The binder covers a patch of a Purpureocillium nucleoside 2-deoxyribosyltransferase domain-containing protein where a helix near the C terminus lies beside a short strand and two loops. Alanines and valines form the floor, with charged residues around the rim. The binder, a 77-residue miniprotein, lays its first helix along this surface and adds a few contacts from its second.

Target: MAATHQGAAAVYLAPQRPPANSSRPYIFLAGTTTQATRTPGDDDWRQRLIATTLRRHPVTVLNPHRADWDATWREDYADARWAEQVEWELDMQERADLVVVYLGPATDAPVSLLELGLAAGGGKRVVVCADGAYRKRGNVEAVCRRYDDGLVVLVATEGELGVAVEAAVEEMMRMVT

Starting binder: MDEETLRKELRKLMREDRYLFNLLIKAIINQAAFRKGDPRLAGMTEEKFERMKKKYREEIKTVYAEIIKLEMILEAM

Predicted complex (target, then binder):
């Protein structure tokens, strides 16, 4: 399926992959997911970030949301649907120029914590928001403090996340020229 | 230089790039807070923020150019 354009941004939903000539930077949206209870287009943090920030920029957005996700899938490689999703996520994170991690209060988001660790440990540019109500906020803060001299921008609110992401995108686009 | 040595150098440059990039983004965020009167930043000035951003951008440009060169070499191997 081709990209969904939202303003200037080209948004790719899992399992769709951007062609090799897609506009950089590539922005991966890791974090809290409510897909099991809502359809694409519901008000959520990814849609808010795209609508308020990313749409102003000709970037490629990698959104792990998948409309056909089903909570009854086996979560291992015996289920080809799950395997397709996980491989897409790993590949897109690896190709991303920026990994955005939002940790809101809705879930514990254990996979998002793994993704934060992989991105931070792998030398990726990372912006993390841990909402004040996020249950594991203290652990995220501790990890980010450890890496602060090396590597991770941590913000506390969704509004601050938008500011940090826009600054990061603008600077990455400046680097291309 | 063999592939493993190139990949080790690439990882080092990527960590350096990220460090500089984070300093730049933090400076941008802090400058915005400074303009709004954040008392934690009362010792700063607009000139100091602009000088920091210029320094980091120049350093990032150099490091990022080297990253691109190494990636092209690795792709050709």

All structures and effects described here come from computation, not experiment. Each design is built from, and compared with, the best so far, called the reference.

## Design 1: positions 26 and 64

Introducing K to Y at position 26 and Y to R at position 64 is predicted to raise binding greatly. K26 only grazes target V152, whereas Y26 packs against target V153 and hydrogen-bonds to the backbone of L154. R64 keeps the contact with target M175, now shared by binder F21, but sits near the like-charged target R125. The grip on the strand seems the likelier benefit, though neither replacement is tested alone. Both are carried forward.

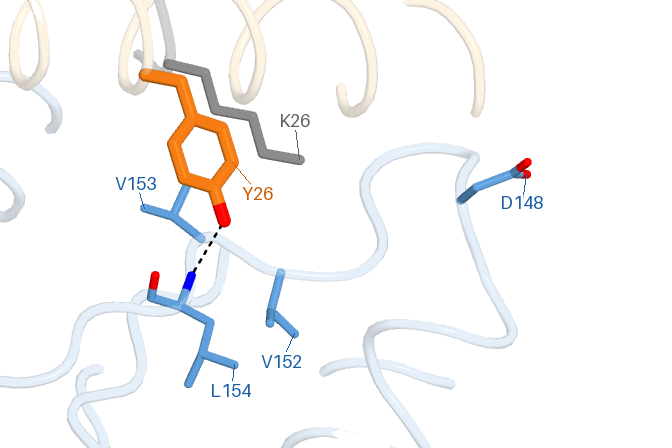
K to Y at position 26 beside target V152, V153 and L154, with the old side chain gray, the new orange and the target blue. Only one of the repeated predictions is pictured each time, with dashes for its possible hydrogen bonds; the text follows the consensus of the predictions, so the two can differ.

## Design 2: positions 17 and 28

By the model's reckoning, the variant with D to Q at position 17 and I to L at position 28 binds far more weakly than the reference. D17 forms a salt bridge with target R125, and I28 rests on target A167 and E171. The variant cannot be placed reliably, so blaming the lost charge is only an inference.

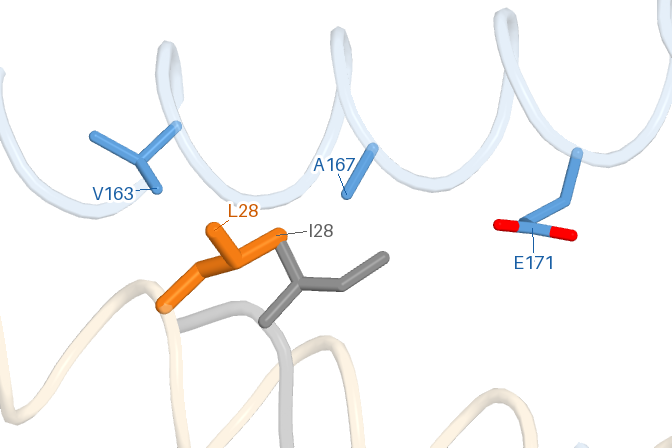
I to L at position 28, near target V163, A167 and E171.

## Design 3: positions 17 and 60

D to W at position 17 with I to F at position 60 probably impairs binding severely, according to the prediction. W17 lies against target R125 and M175 but cannot form the salt bridge, while F60 touches M175 as isoleucine does. Aromatic bulk appears a poor substitute for the charge pair.

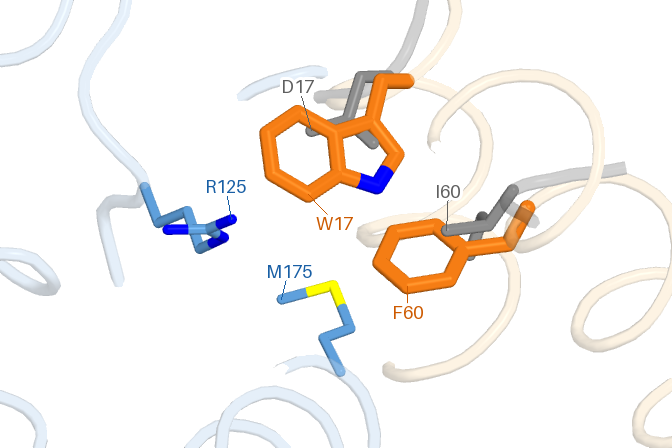
D to W at position 17 and I to F at position 60, with target R125 and M175.

## Design 4: positions 24 and 57

The sequence containing L to M at position 24 and R to L at position 57 is expected to bind much more loosely. In the reference, both residues meet target E171, L24 by packing and R57 through a salt bridge. Leucine cannot keep that bridge, a plausible cost, although no dependable structure emerges.

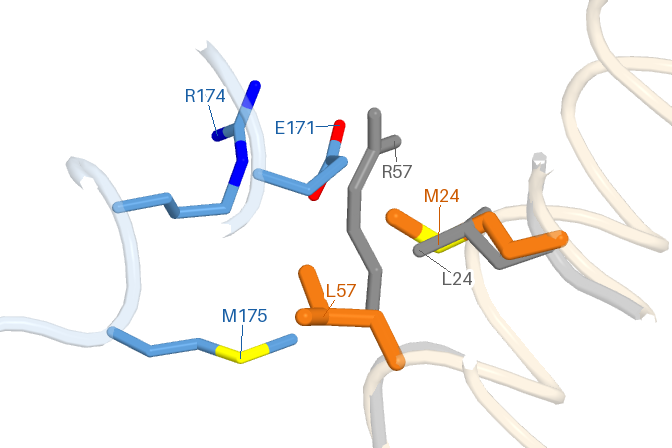
L to M at position 24 and R to L at position 57, overlaid on the reference pose near target E171 and R174.

## Design 5: positions 18 and 57

Introducing R to E at position 18 and R to K at position 57 sharply lowers predicted binding. R18 hydrogen-bonds to the backbone of target A120 and K124. The variant's placement is uncertain, but glutamate cannot donate such bonds, while lysine at least keeps the charge that pairs with target E171.

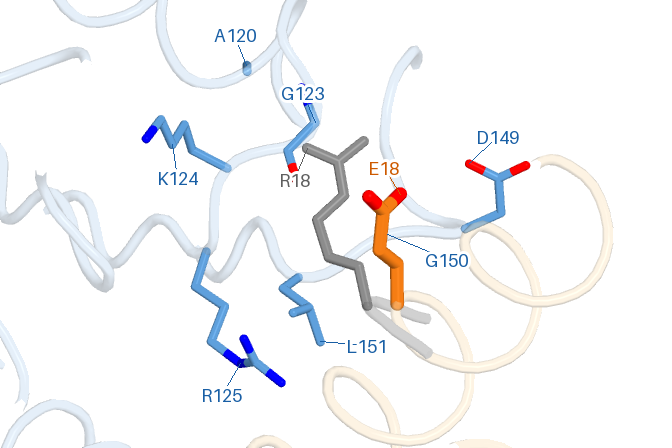
R to E at position 18, beside target A120, G123 and K124.

## Design 6: positions 25 and 60

The variant with I to K at position 25 and I to W at position 60 is modelled as a far weaker binder, with no clear docking position. I25 sits on target V153, A164, A167 and A168, a nonpolar floor where burying a charge should be costly. Tryptophan may also fit poorly against target M175.

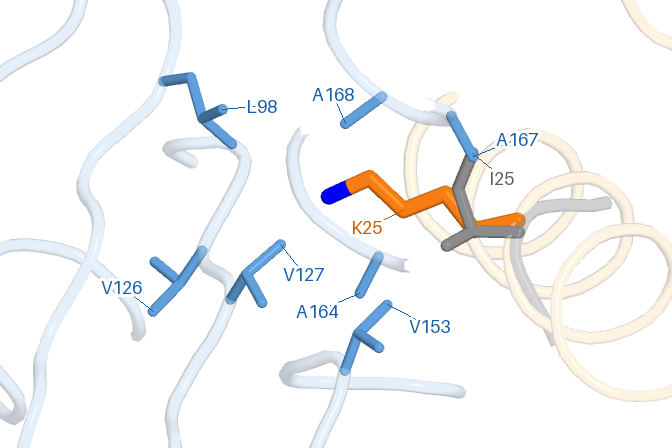
I to K at position 25, overlaid on the reference pose among target V153, A164, A167 and A168.

## Design 7: positions 19 and 21

Y to D at position 19 with F to Q at position 21 is expected to impair binding badly. F21 spreads across target R125, A168, E171, M172 and M175, and Y19 touches target D149. No trustworthy complex results, but glutamine presumably gives up the ring's broad packing, and aspartate would face another acid.

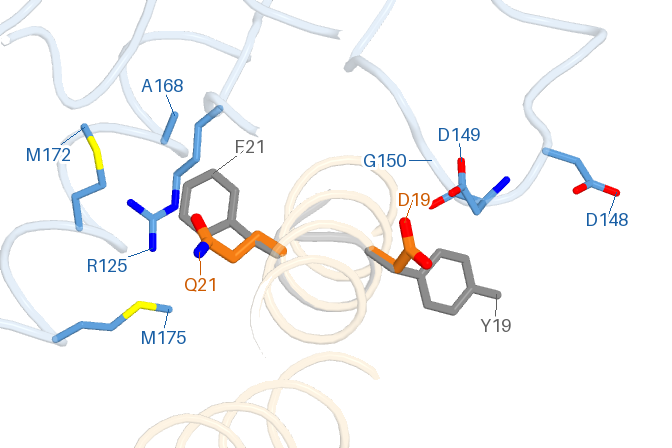
Y to D at position 19 and F to Q at position 21, overlaid on the reference pose near target D149, A168 and M172.

## Design 8: positions 18 and 29

The sequence containing R to F at position 18 and I to L at position 29 binds far more loosely in the model. F18 leans on target R125 and L151 without arginine's backbone hydrogen bonds. L29 reaches beyond target A164 to V155, E160 and V163, while binder I25 and I28 lose target E171. The added packing apparently cannot repay these losses.

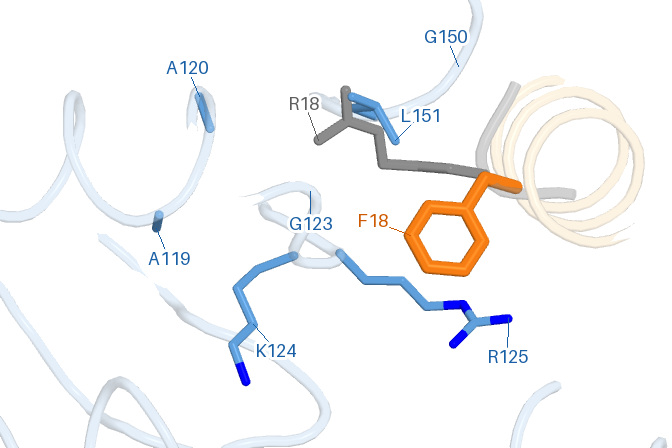
R to F at position 18, with target A120, K124, R125 and L151.

## Design 9: positions 17 and 60

Introducing D to F at position 17 and I to M at position 60 is computed to lower binding steeply. F17 trades the bridge to target R125 for contact with M175, which binder M60 no longer holds. Binder R64 gains a hydrogen bond to the M175 backbone, but R18 loses both of its own and I25 leaves target E171, suggesting a disturbance beyond the replaced sites.

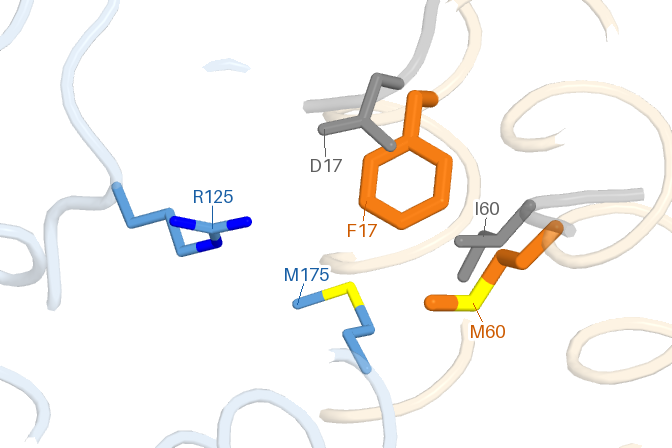
D to F at position 17 and I to M at position 60, near target R125 and M175.

## Design 10: positions 17 and 23

By the model's reckoning, the variant with D to E at position 17 and L to K at position 23 is a stronger binder than the reference. E17 preserves the salt bridge to target R125. L23 has no stable contact, whereas K23 hydrogen-bonds to the backbone of target D148, and binder Y19 stops packing against target D149. Either the new bond or the longer acid could explain the gain. Both replacements join the reference.

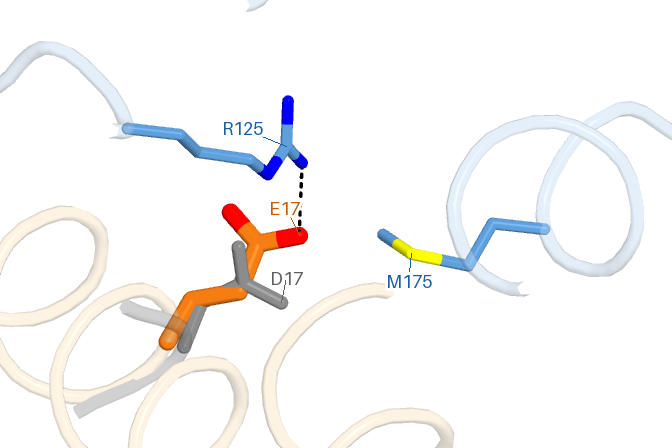
D to E at position 17, beside target R125 and M175.

## Design 11: positions 22 and 26

N to D at position 22 with Y to M at position 26 is predicted to impair binding heavily. N22 hydrogen-bonds to the backbone of target G150, and Y26 now to those of target V152 and L154. Neither new side chain is a hydrogen-bond donor, which may be why the variant finds no convincing fit.

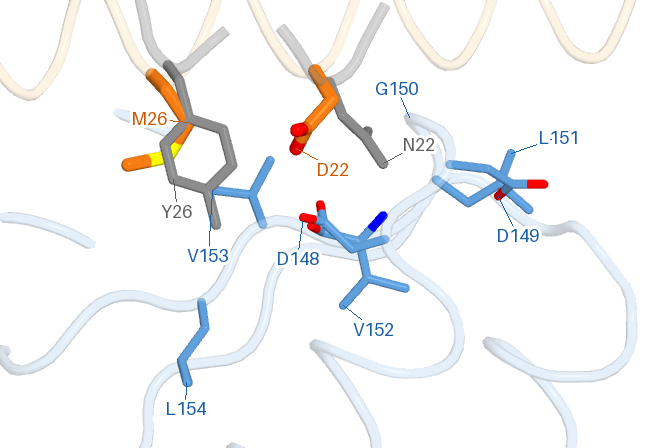
N to D at position 22 and Y to M at position 26, along target D148 to L154.

## Design 12: positions 28 and 29

The sequence containing I to V at position 28 and I to P at position 29 is expected to bind much less tightly. The two isoleucines cover target A164, A167 and E171. The variant's arrangement is unresolved, but valine has less reach, and proline probably distorts the binder's main helix.

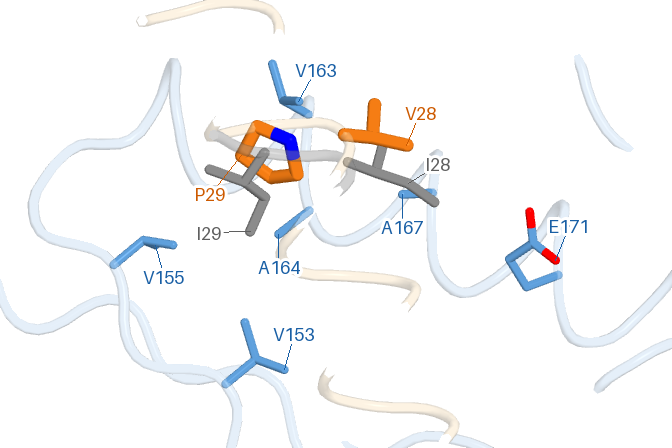
I to V at position 28 and I to P at position 29, overlaid on the reference pose by target A164, A167 and E171.

## Design 13: positions 18 and 22

Introducing R to W at position 18 and N to F at position 22 greatly lowers predicted binding and leaves the docking in doubt. Large rings replace the polar groups that bond to the backbone of target A120, K124 and G150, so lost bonds and crowding are both plausible causes.

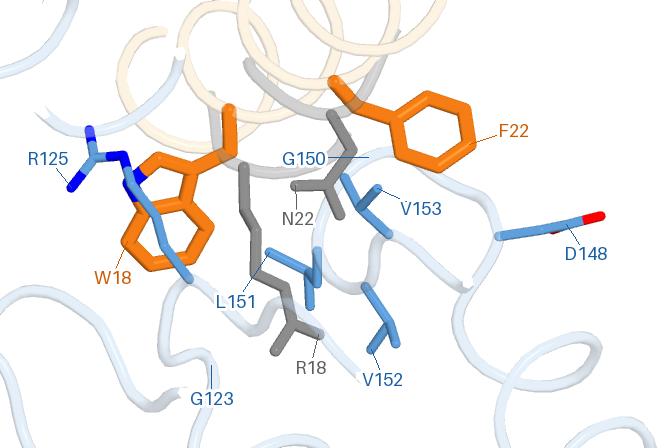
R to W at position 18 and N to F at position 22, near target G123, G150 and V153.

## Design 14: positions 29 and 57

The variant with I to F at position 29 and R to D at position 57 is modelled as far weaker, without a reliable bound structure. Phenylalanine may be too large where I29 meets target A164, and aspartate would turn the bridge with target E171 into a repulsion.

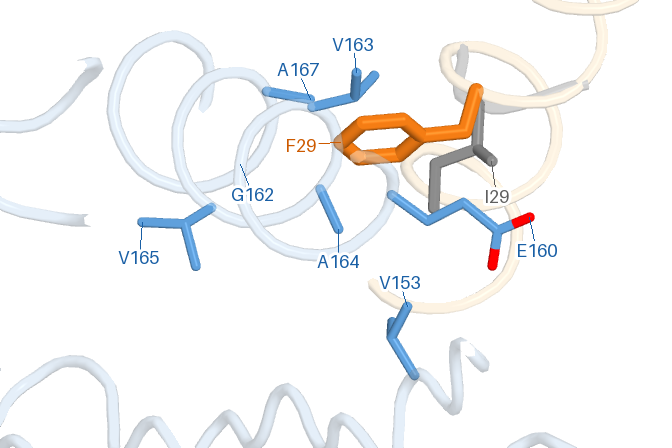
I to F at position 29, overlaid on the reference pose near target V163, A164 and A167.

## Design 15: positions 25 and 77

I to R at position 25 with M to A at position 77 is computed to impair binding severely. The binder shifts, and R25 leaves the nonpolar floor to form a salt bridge with target E171 and a hydrogen bond to the G150 backbone, close to the like-charged target R125. Position 77 makes no lasting contact either way, so the lost isoleucine packing is the likelier cause.

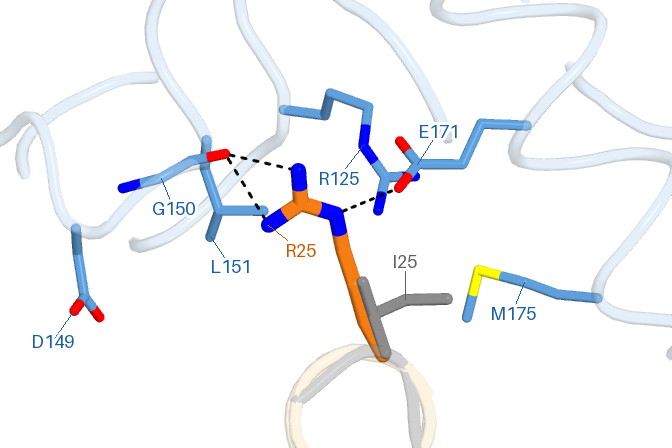
I to R at position 25, with the old binder overlaid on the new pose near target R125, G150 and E171.

## Design 16: positions 25 and 26

The sequence containing I to R at position 25 and Y to K at position 26 is predicted to bind more loosely. The binder again shifts, with R25 making the same contacts. K26 exchanges tyrosine's bonds to the strand for a salt bridge with target D149, which may explain why the loss is milder than in the previous design.

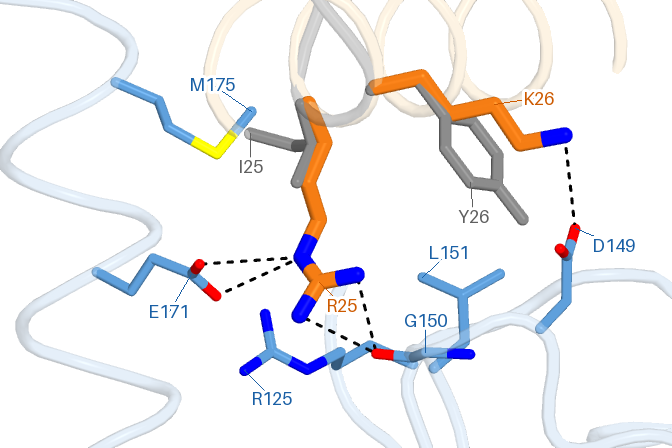
I to R at position 25 and Y to K at position 26, with the old binder overlaid on the new pose near target D149 and E171.

## What the target wants

The best overall is design 10, which carries E17, K23, Y26 and R64 and is predicted to bind far better than the start.

Final binder: MDEETLRKELRKLMREERYLFNKLIYAIINQAAFRKGDPRLAGMTEEKFERMKKKYREEIKTVRAEIIKLEMILEAM

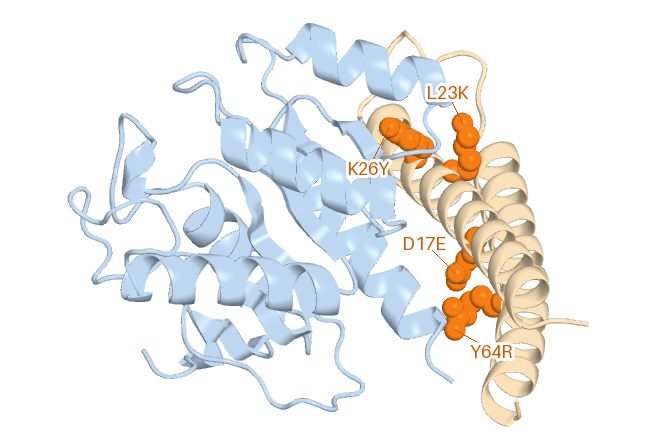
The final complex, with the target pale blue, the binder pale orange and the side chains that differ from the start as orange spheres.

Because the replacements come in pairs, preferences at single positions are inferred. The predictions favor a nonpolar center on the binder's first helix, with F21 and I25 flanked by L24, I28 and I29. Around it, they favor side chains that donate hydrogen bonds to the target's backbone: R18, N22, K23 and Y26. At the rim, they favor an acid at position 17 facing target R125, arginine at 57 facing target E171, and isoleucine at 60 against target M175.

They argue against charged or polar residues in the center, aromatic rings in place of the polar contacts at 17, 18 and 22, and proline within the first helix.